# Mutating a nanobody against a TusA family sulfurtransferase

The target is a sulfurtransferase of the TusA family from a Gammaproteobacteria bacterium. The site on it combines a helical face with a neighbouring strand, and the binder is a 124-residue nanobody. All structures and binding outcomes here are computed predictions, not measurements.

Target sequence: MNPDKNTLDTIGLLCPIPLIRAQDFVRELAPGTKFLLLASDPGVYYDIPAWCRMHGHELVSVEETQSECVIQMWIQTANKA

Starting nanobody: EVQLVESGGGLVQPGGSLRLSCAASGRIDEIIDMGWYRQAPGKGRELVAGIRGGGGIIGYADSVKGRFTISRDNAKNTLYLQMNSLRPEDTAVYYCAFLILYRSGGTIRLEEYWGQGTLVTVSS

A model of the two together, with the target as the first chain:
């Protein structure tokens, strides 16, 4: 997997900006594509699952690096374009 | 673990109202969000309404806007769906779901729990 191609870095950005960036990012992806969201604002734990529910995206996995306060969310885009 | 129990379903005439409840029990750490879903016979499950753990509305399906209201009891882990102006196309099994974040030993788990469902039938 090429993380630079399918990685959206929103570290340092405050909610709702990571969500806005994810919405724009997904427009460039084919249906059923996985991408990695990097974030530091814990508001993404609330914003991203809700967005996935409303648009049929799947939140595949979530990890958090406590030493750097980096949240990693793997998201698969909806199969319908 | 967490158990969700839906109640309040039943048979109702078109234009009628029902109020669904979803009671959560077990170890409940941080509730991220909650929602109501429905599945009509021969169809896939669809989101009806969602609400954040803190009480803010996530949204409603277009087909239920203005007729259904999602809410929660902050003192209890109970989710509600008030359904007004019911139509035959609202006939489905209704499910509640909670998304809960658990933190343990520097790791996280994001777990989704579902109830068994409650049947709503809207028929003249």
């Amino acid at each position: 997997m090429n993380p630079d191609k399918n990685t959206l870095d929103t570290i340092g950005l405050l909610c709702p900006i990571p969500l806005i960036r994810a919405q724009d990012f997904v427009r460039e992806l084919a249906p059923g594509t996985k991408f990695l969201l990097l974030a530091s604002d814990p508001g993404v734990y609330y914003d991203i699952p809700a967005w996935c529910r409303m648009h049929g995206h799947e939140l595949v996995s979530v990890e958090e690096t406590q030493s750097e306060c980096v949240i990693q969310m793997w998201i698969q885009t909806a199969n319908k374009a | 673990e967490v158990q969700l129990v839906e109640s309040g379903g039943g048979l109702v005439q078109p234009g009628g109202s029902l109020r669904l409840s979803c009671a959560a029990s077990g170890r409940i750490d941080e509730i991220i969000d909650m929602g109501w879903y429905r599945q009509a016979p021969g169809k896939g499950r669809e989101l009806v309404a969602g609400i954040r753990g803190g009480g803010g509305i996530i949204g409603y399906a277009d087909s239920v806007k203005g007729r259904f209201t999602i809410s929660r009891d902050n003192a209890k882990n109970t989710l509600y769906l008030q359904m007004n102006s019911l139509r035959p196309e609202d006939t489905a099994v209704y499910y509640c779901a909670f998304l809960i974040l658990y933190r343990s030993g520097g790791t996280i788990r994001l777990e989704e729990y579902w109830g068994q469902g409650t049947l709503v039938t809207v028929s003249s």

Residues are numbered sequentially along each chain, not by an antibody scheme. At the start, the target's helix presents Y45, Y46, P49, A50 and M54 to hydrophobic side chains from the nanobody's framework and three binding loops (CDR1 to CDR3). Target R53 forms salt bridges with binder D33 and E112 and a hydrogen bond with binder Y37. CDR3 also reaches the target's strand at V62, E63 and E64. Each mutant is made from, and compared with, the best design so far, called the working design.

Mutant 1. L110V shortens a CDR3 leucine that rests against target V62. Predicted affinity is lower than for the working design, so leucine stays. The mutant cannot be placed reliably on the target, leaving no new contacts to inspect. Valine branches closer to the backbone and probably fits this spot less well.

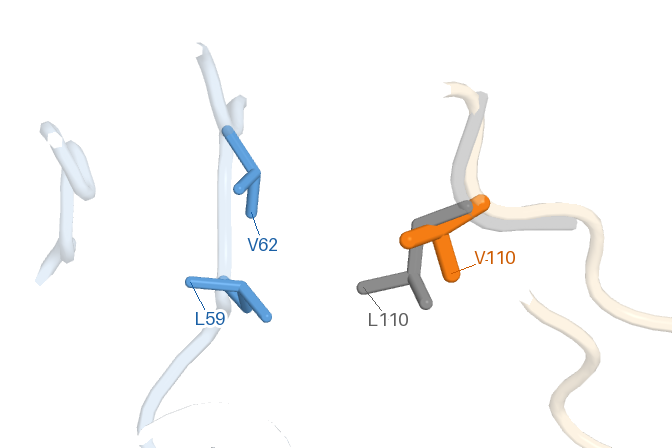
Binder L110V overlaid on the earlier pose near target L59 and V62, with the old side chain gray, the new one orange and target residues blue. Throughout, dashed lines are the polar contacts of just the one model drawn; the description keeps to bonds found in a majority of the models.

Mutant 2. R103T replaces a CDR3 arginine that forms a salt bridge with target E64. The mutation seems to help predicted binding and joins the working design. T103 only grazes target Q66, and its old salt bridge is gone. Also lost are the bridge from binder R52 to target D47 and the packing of binder I32 and I108 against target Y45 and V62, respectively. These losses do not explain a gain, though threonine may favor an extended conformation of the loop.

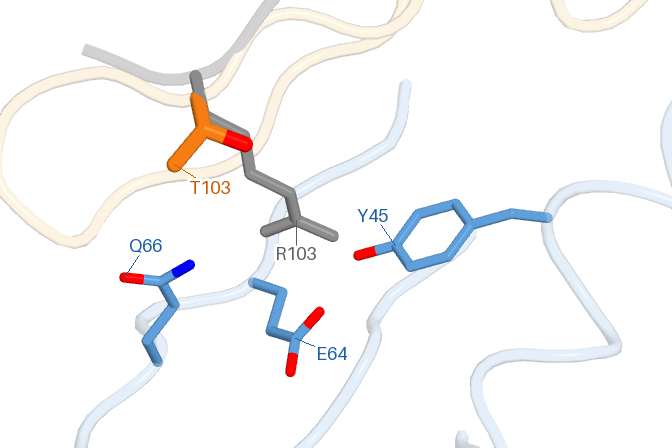
Binder R103T with target Y45, E64 and Q66.

Mutant 3. G59N adds a polar side chain to a CDR2 glycine that lightly brushes target M54. Predicted binding worsens sharply, and glycine is kept. No dependable bound arrangement emerges. There may be too little room for asparagine beside the methionine, or the backbone may need glycine's flexibility.

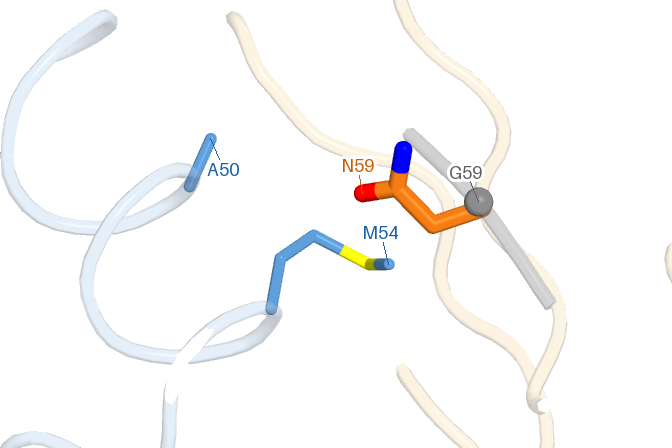
Binder G59N overlaid on the earlier pose, with target A50 and M54.

Mutant 4. D33W puts tryptophan in place of the CDR1 aspartate that lies against target R53 and pairs with its charge. The modelled complex is likely much looser than with the working design, which keeps D33. The mutant's position on the target is uncertain. Losing the negative charge is a plausible cause, and the large ring may add crowding.

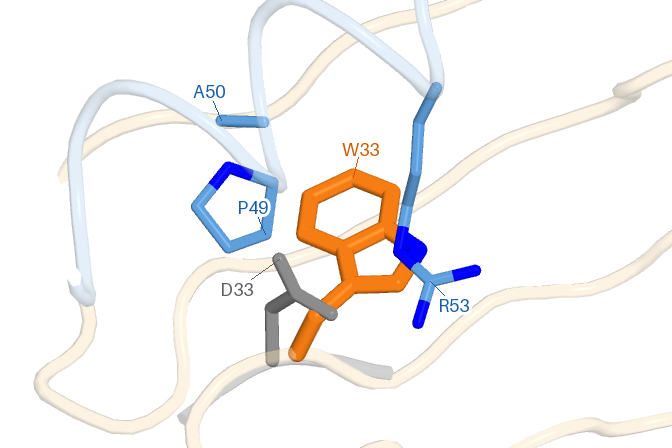
Binder D33W overlaid on the earlier pose, with target P49, A50 and R53.

Mutant 5. R52F exchanges a CDR2 arginine, now hydrogen-bonded to the backbone of target Y46, for phenylalanine. The binder is expected to lose affinity, so arginine stays. The ring settles against target A50, R53 and M54, and the nanobody shifts. Binder I32 gains target P49, but binder L47 leaves target R53 and M54, and binder I58 leaves target A50. The ring appears to give up a hydrogen bond merely to take over surface that its neighbours already cover.

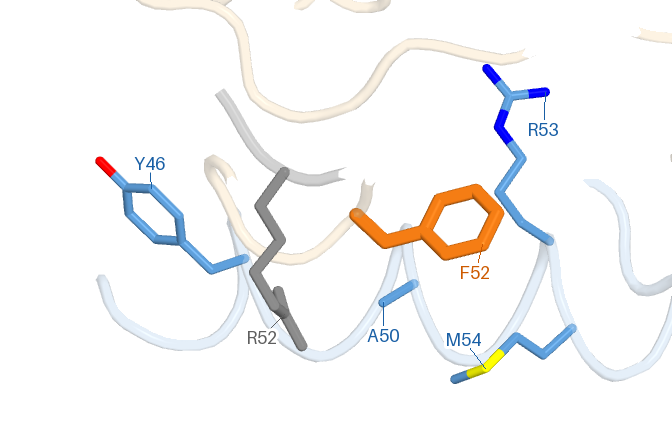
Binder R52F with target Y46, A50, R53 and M54.

Mutant 6. G53A adds a methyl group to a CDR2 glycine that has no persistent contact with the target. The predicted interface is plausibly much more stable, and the mutation is carried forward. Alanine makes no lasting contact either, and binder E30 stops packing against target Y46, so contacts do not account for the gain. Alanine restricts the backbone more than glycine and may hold the loop nearer its bound shape.

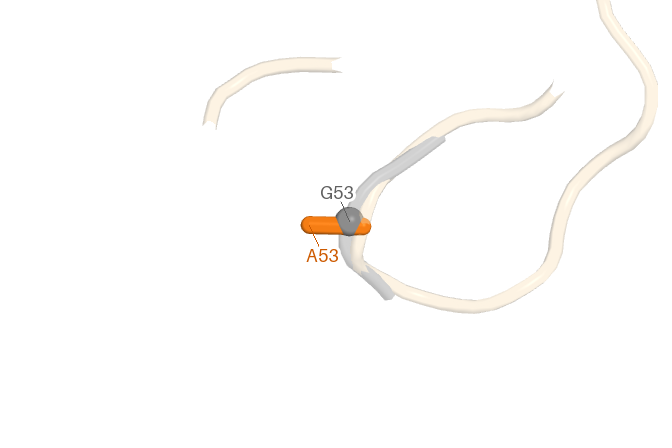
Binder G53A, with no target residue close enough to draw.

Mutant 7. A97W enlarges an alanine at the base of CDR3 that just reaches target R53. Computed affinity is far lower, and alanine is retained. The prediction yields no trustworthy complex. A tryptophan here could crowd the binder residues gathered around the target's arginine, or disturb the base of the loop.

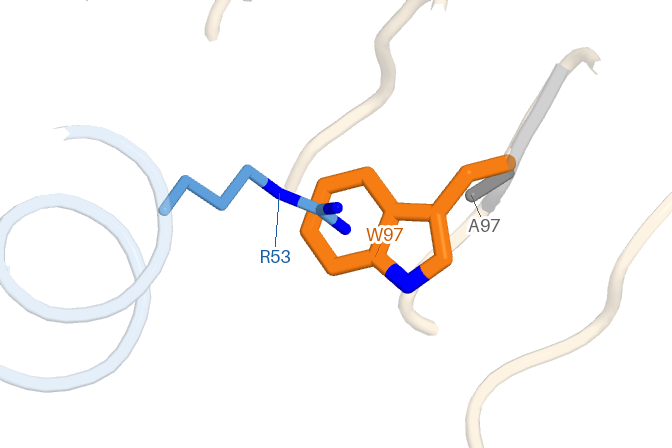
Binder A97W overlaid on the earlier pose, with target R53.

Mutant 8. Y102F removes the hydroxyl from a CDR3 tyrosine that does not consistently touch the target. This seems to help modelled binding, and the working design takes it up. F102 also stays out of steady contact, but binder T107 now packs against target E63. The benefit is probably indirect, through a change in how CDR3 sits along the strand.

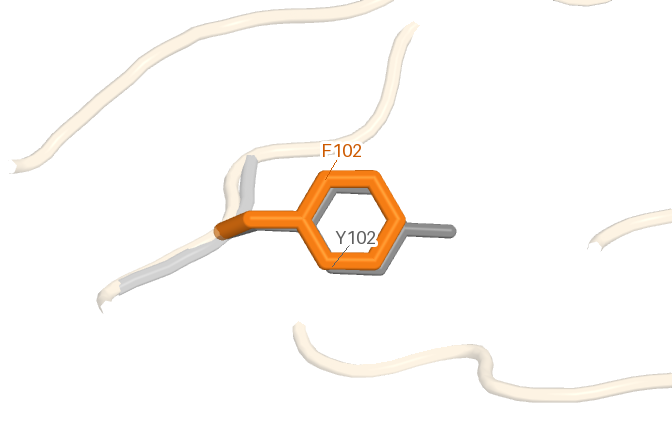
Binder Y102F, with no target residue near enough to show.

Mutant 9. I108V trims a CDR3 isoleucine that packs against target Y45, E64 and Q66 and shares a backbone hydrogen bond with E64. Predicted binding is much worse, so isoleucine stays. Valine keeps all of those contacts, yet binder T107 loses target E63, and the backbone hydrogen bond between binder L110 and target V62 disappears. Isoleucine's extra carbon may seat this whole stretch so that the two backbones can pair.

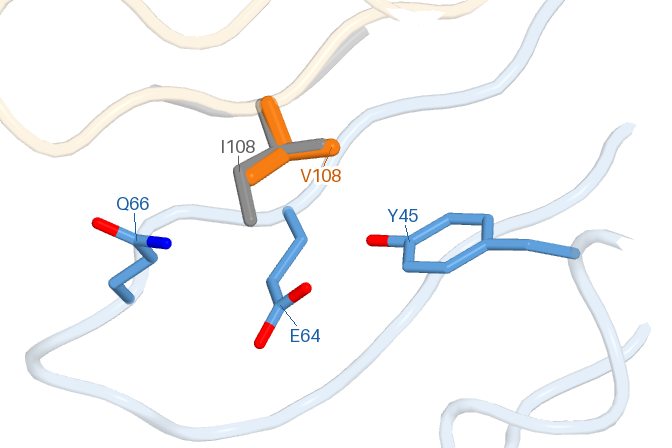
Binder I108V with target Y45, E64 and Q66.

Mutant 10. R109N changes a CDR3 arginine that only skims target V62 and E63. The predicted complex is likely looser, and the mutation is dropped. Asparagine skims the same residues, but the backbone bond from binder L110 to target V62 is again lost. Asparagine tends to suit strands less well than arginine, which may unsettle the pairing next door.

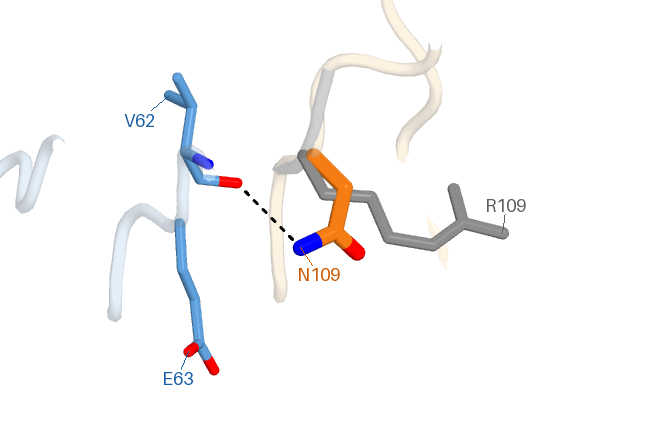
Binder R109N with target V62 and E63.

Mutant 11. L110H introduces histidine where the binder's leucine now packs against target Y45 and V62 and bonds to the V62 backbone. A large loss in affinity is expected, and leucine remains. The mutant has no convincing placement on the target. A flat, polar ring is probably a poor substitute for leucine against these hydrophobic side chains.

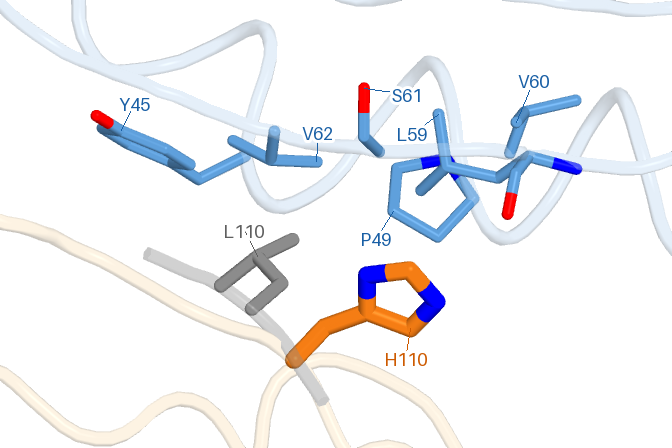
Binder L110H with target Y45, P49, L59, V60, S61 and V62.

Mutant 12. I58T places threonine at a CDR2 position where isoleucine covers target A50 and M54. The modelled interface is plausibly far less stable, so isoleucine is kept. The bound geometry is too uncertain to assign contacts. Being smaller and more polar, threonine would be expected to cover this nonpolar patch of the helix poorly.

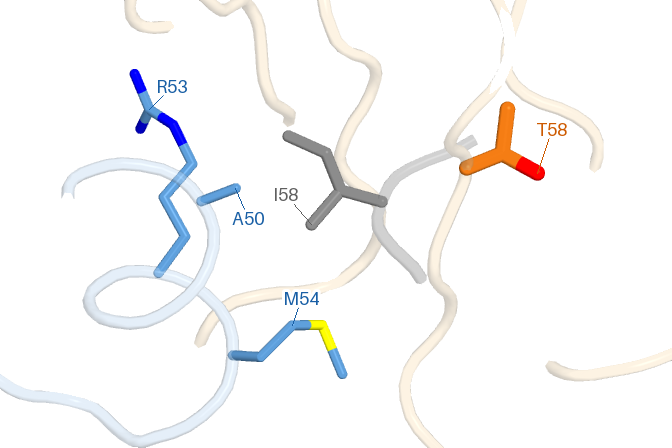
Binder I58T overlaid on the earlier pose, with target A50, R53 and M54.

Mutant 13. L110Y substitutes tyrosine for the CDR3 leucine that contacts target Y45 and V62 and pairs with the V62 backbone. Predicted affinity is far lower, and the working design is unchanged. The tyrosine hydrogen-bonds to the backbone of target Y45 and packs against target P49, L59 and V62, while binder I32 also picks up target P49. However, the backbone bonds from binder residue 110 to target V62 and from binder G106 to target Q66 are gone. Binder L101 also loses target Y45, and binder T107 loses target E63. The larger ring seems to make its own contacts at the cost of prying CDR3 away, and all three replacements suggest that leucine's size and shape matter.

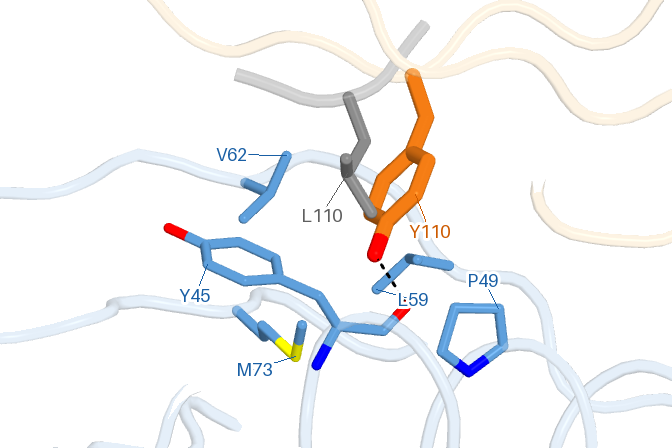
Binder L110Y with target Y45, P49, L59, V62 and M73.

Mutant 14. R52I puts a branched hydrophobic residue in place of the CDR2 arginine that bonds to the backbone of target Y46. It seems to hurt predicted binding and is not kept. Isoleucine finds no lasting partner on the target. Like phenylalanine, its side chain cannot donate a hydrogen bond, which may explain the decline they share.

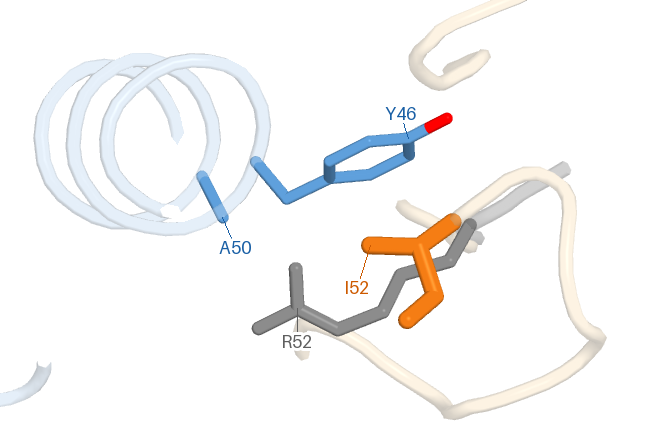
Binder R52I with target Y46 and A50.

Mutant 15. D33S swaps the binder's aspartate, salt-bridged to target R53, for a small, neutral serine. Computed binding worsens greatly, and aspartate stays. No reliable complex is found. Serine is unlikely to crowd anything, so the missing charge becomes the more persuasive explanation at this position.

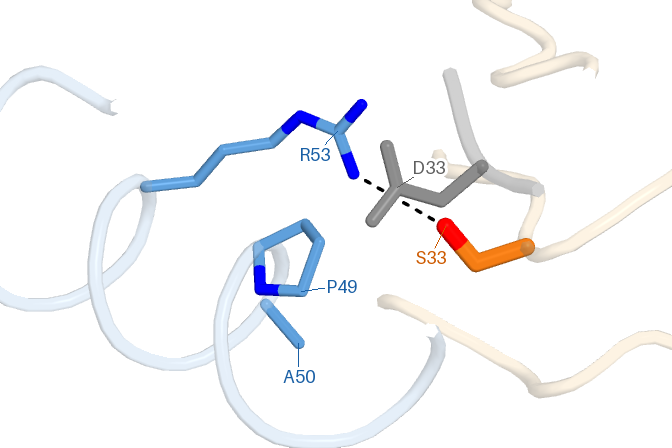
Binder D33S with target P49, A50 and R53.

Mutant 16. D33V replaces that same partner of target R53 with a nonpolar residue of similar size. The modelled complex is likely much looser, so the mutation is discarded. The nanobody again lacks a well-defined position. Large, small and similarly sized neutral residues all fare badly here, which points to the salt bridge.

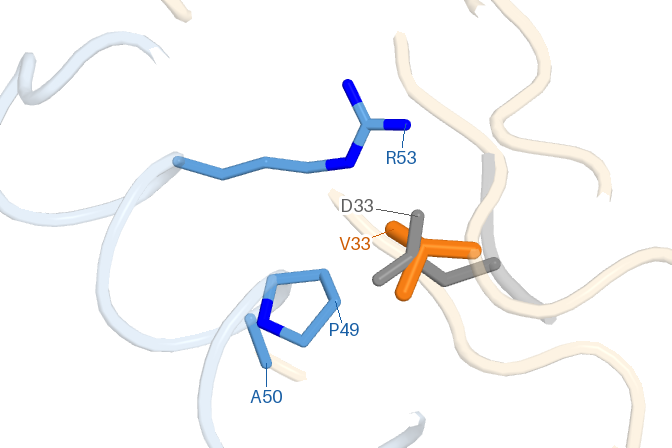
Binder D33V overlaid on the earlier pose, with target P49, A50 and R53.

Mutant 17. R52N gives CDR2 a short amide where arginine reaches the backbone of target Y46. The binder is predicted to lose affinity, and arginine is retained. Asparagine makes no consistent target contact. It can donate hydrogen bonds, so polarity alone appears insufficient without arginine's length or charge.

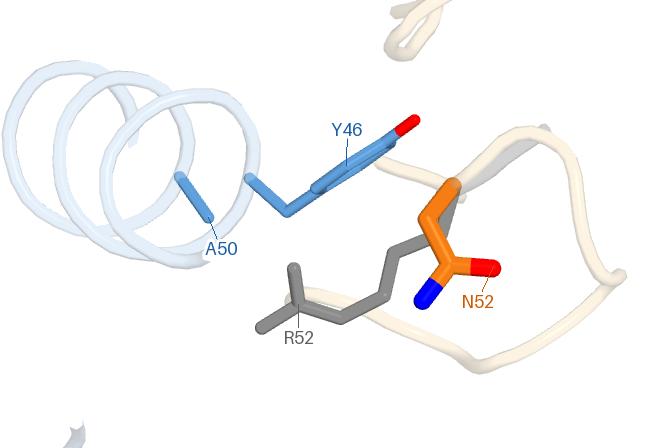
Binder R52N with target Y46 and A50.

The best design overall is G53A/Y102F/R103T. It is predicted to bind far better than the starting nanobody, and its interface is modelled with confidence.

Final nanobody: EVQLVESGGGLVQPGGSLRLSCAASGRIDEIIDMGWYRQAPGKGRELVAGIRAGGGIIGYADSVKGRFTISRDNAKNTLYLQMNSLRPEDTAVYYCAFLILFTSGGTIRLEEYWGQGTLVTVSS

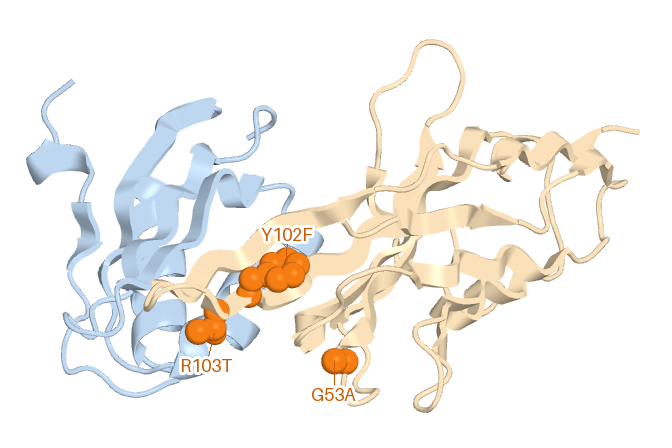
The whole final complex, with the target pale blue, the binder pale orange and the side chains of G53A/Y102F/R103T as orange spheres.

On the target's helix, the predictions favor a negative charge at binder position 33 facing target R53, hydrophobic isoleucine at 58 over target A50 and M54, and a long hydrogen-bond donor, arginine, at 52. Binder Y37, L47 and E112 also surround target R53, although no mutant tests them. Along the target's strand and adjoining loop, the predictions favor backbone pairing of binder G106, I108 and L110 with target Q66, E64 and V62, with isoleucine and leucine specifically packing against target Y45 and arginine kept at binder 109.

The predicted gains come from binder positions with little or no direct contact, namely alanine at 53, phenylalanine at 102 and threonine at 103, perhaps because they shape the loops. The changes to avoid in the binder are neutralizing D33, replacing R52, making I58 smaller and polar, adding bulk at G59 or A97, and resizing I108 or L110. New contacts are not favored when they come at the expense of the existing packing and backbone pairing.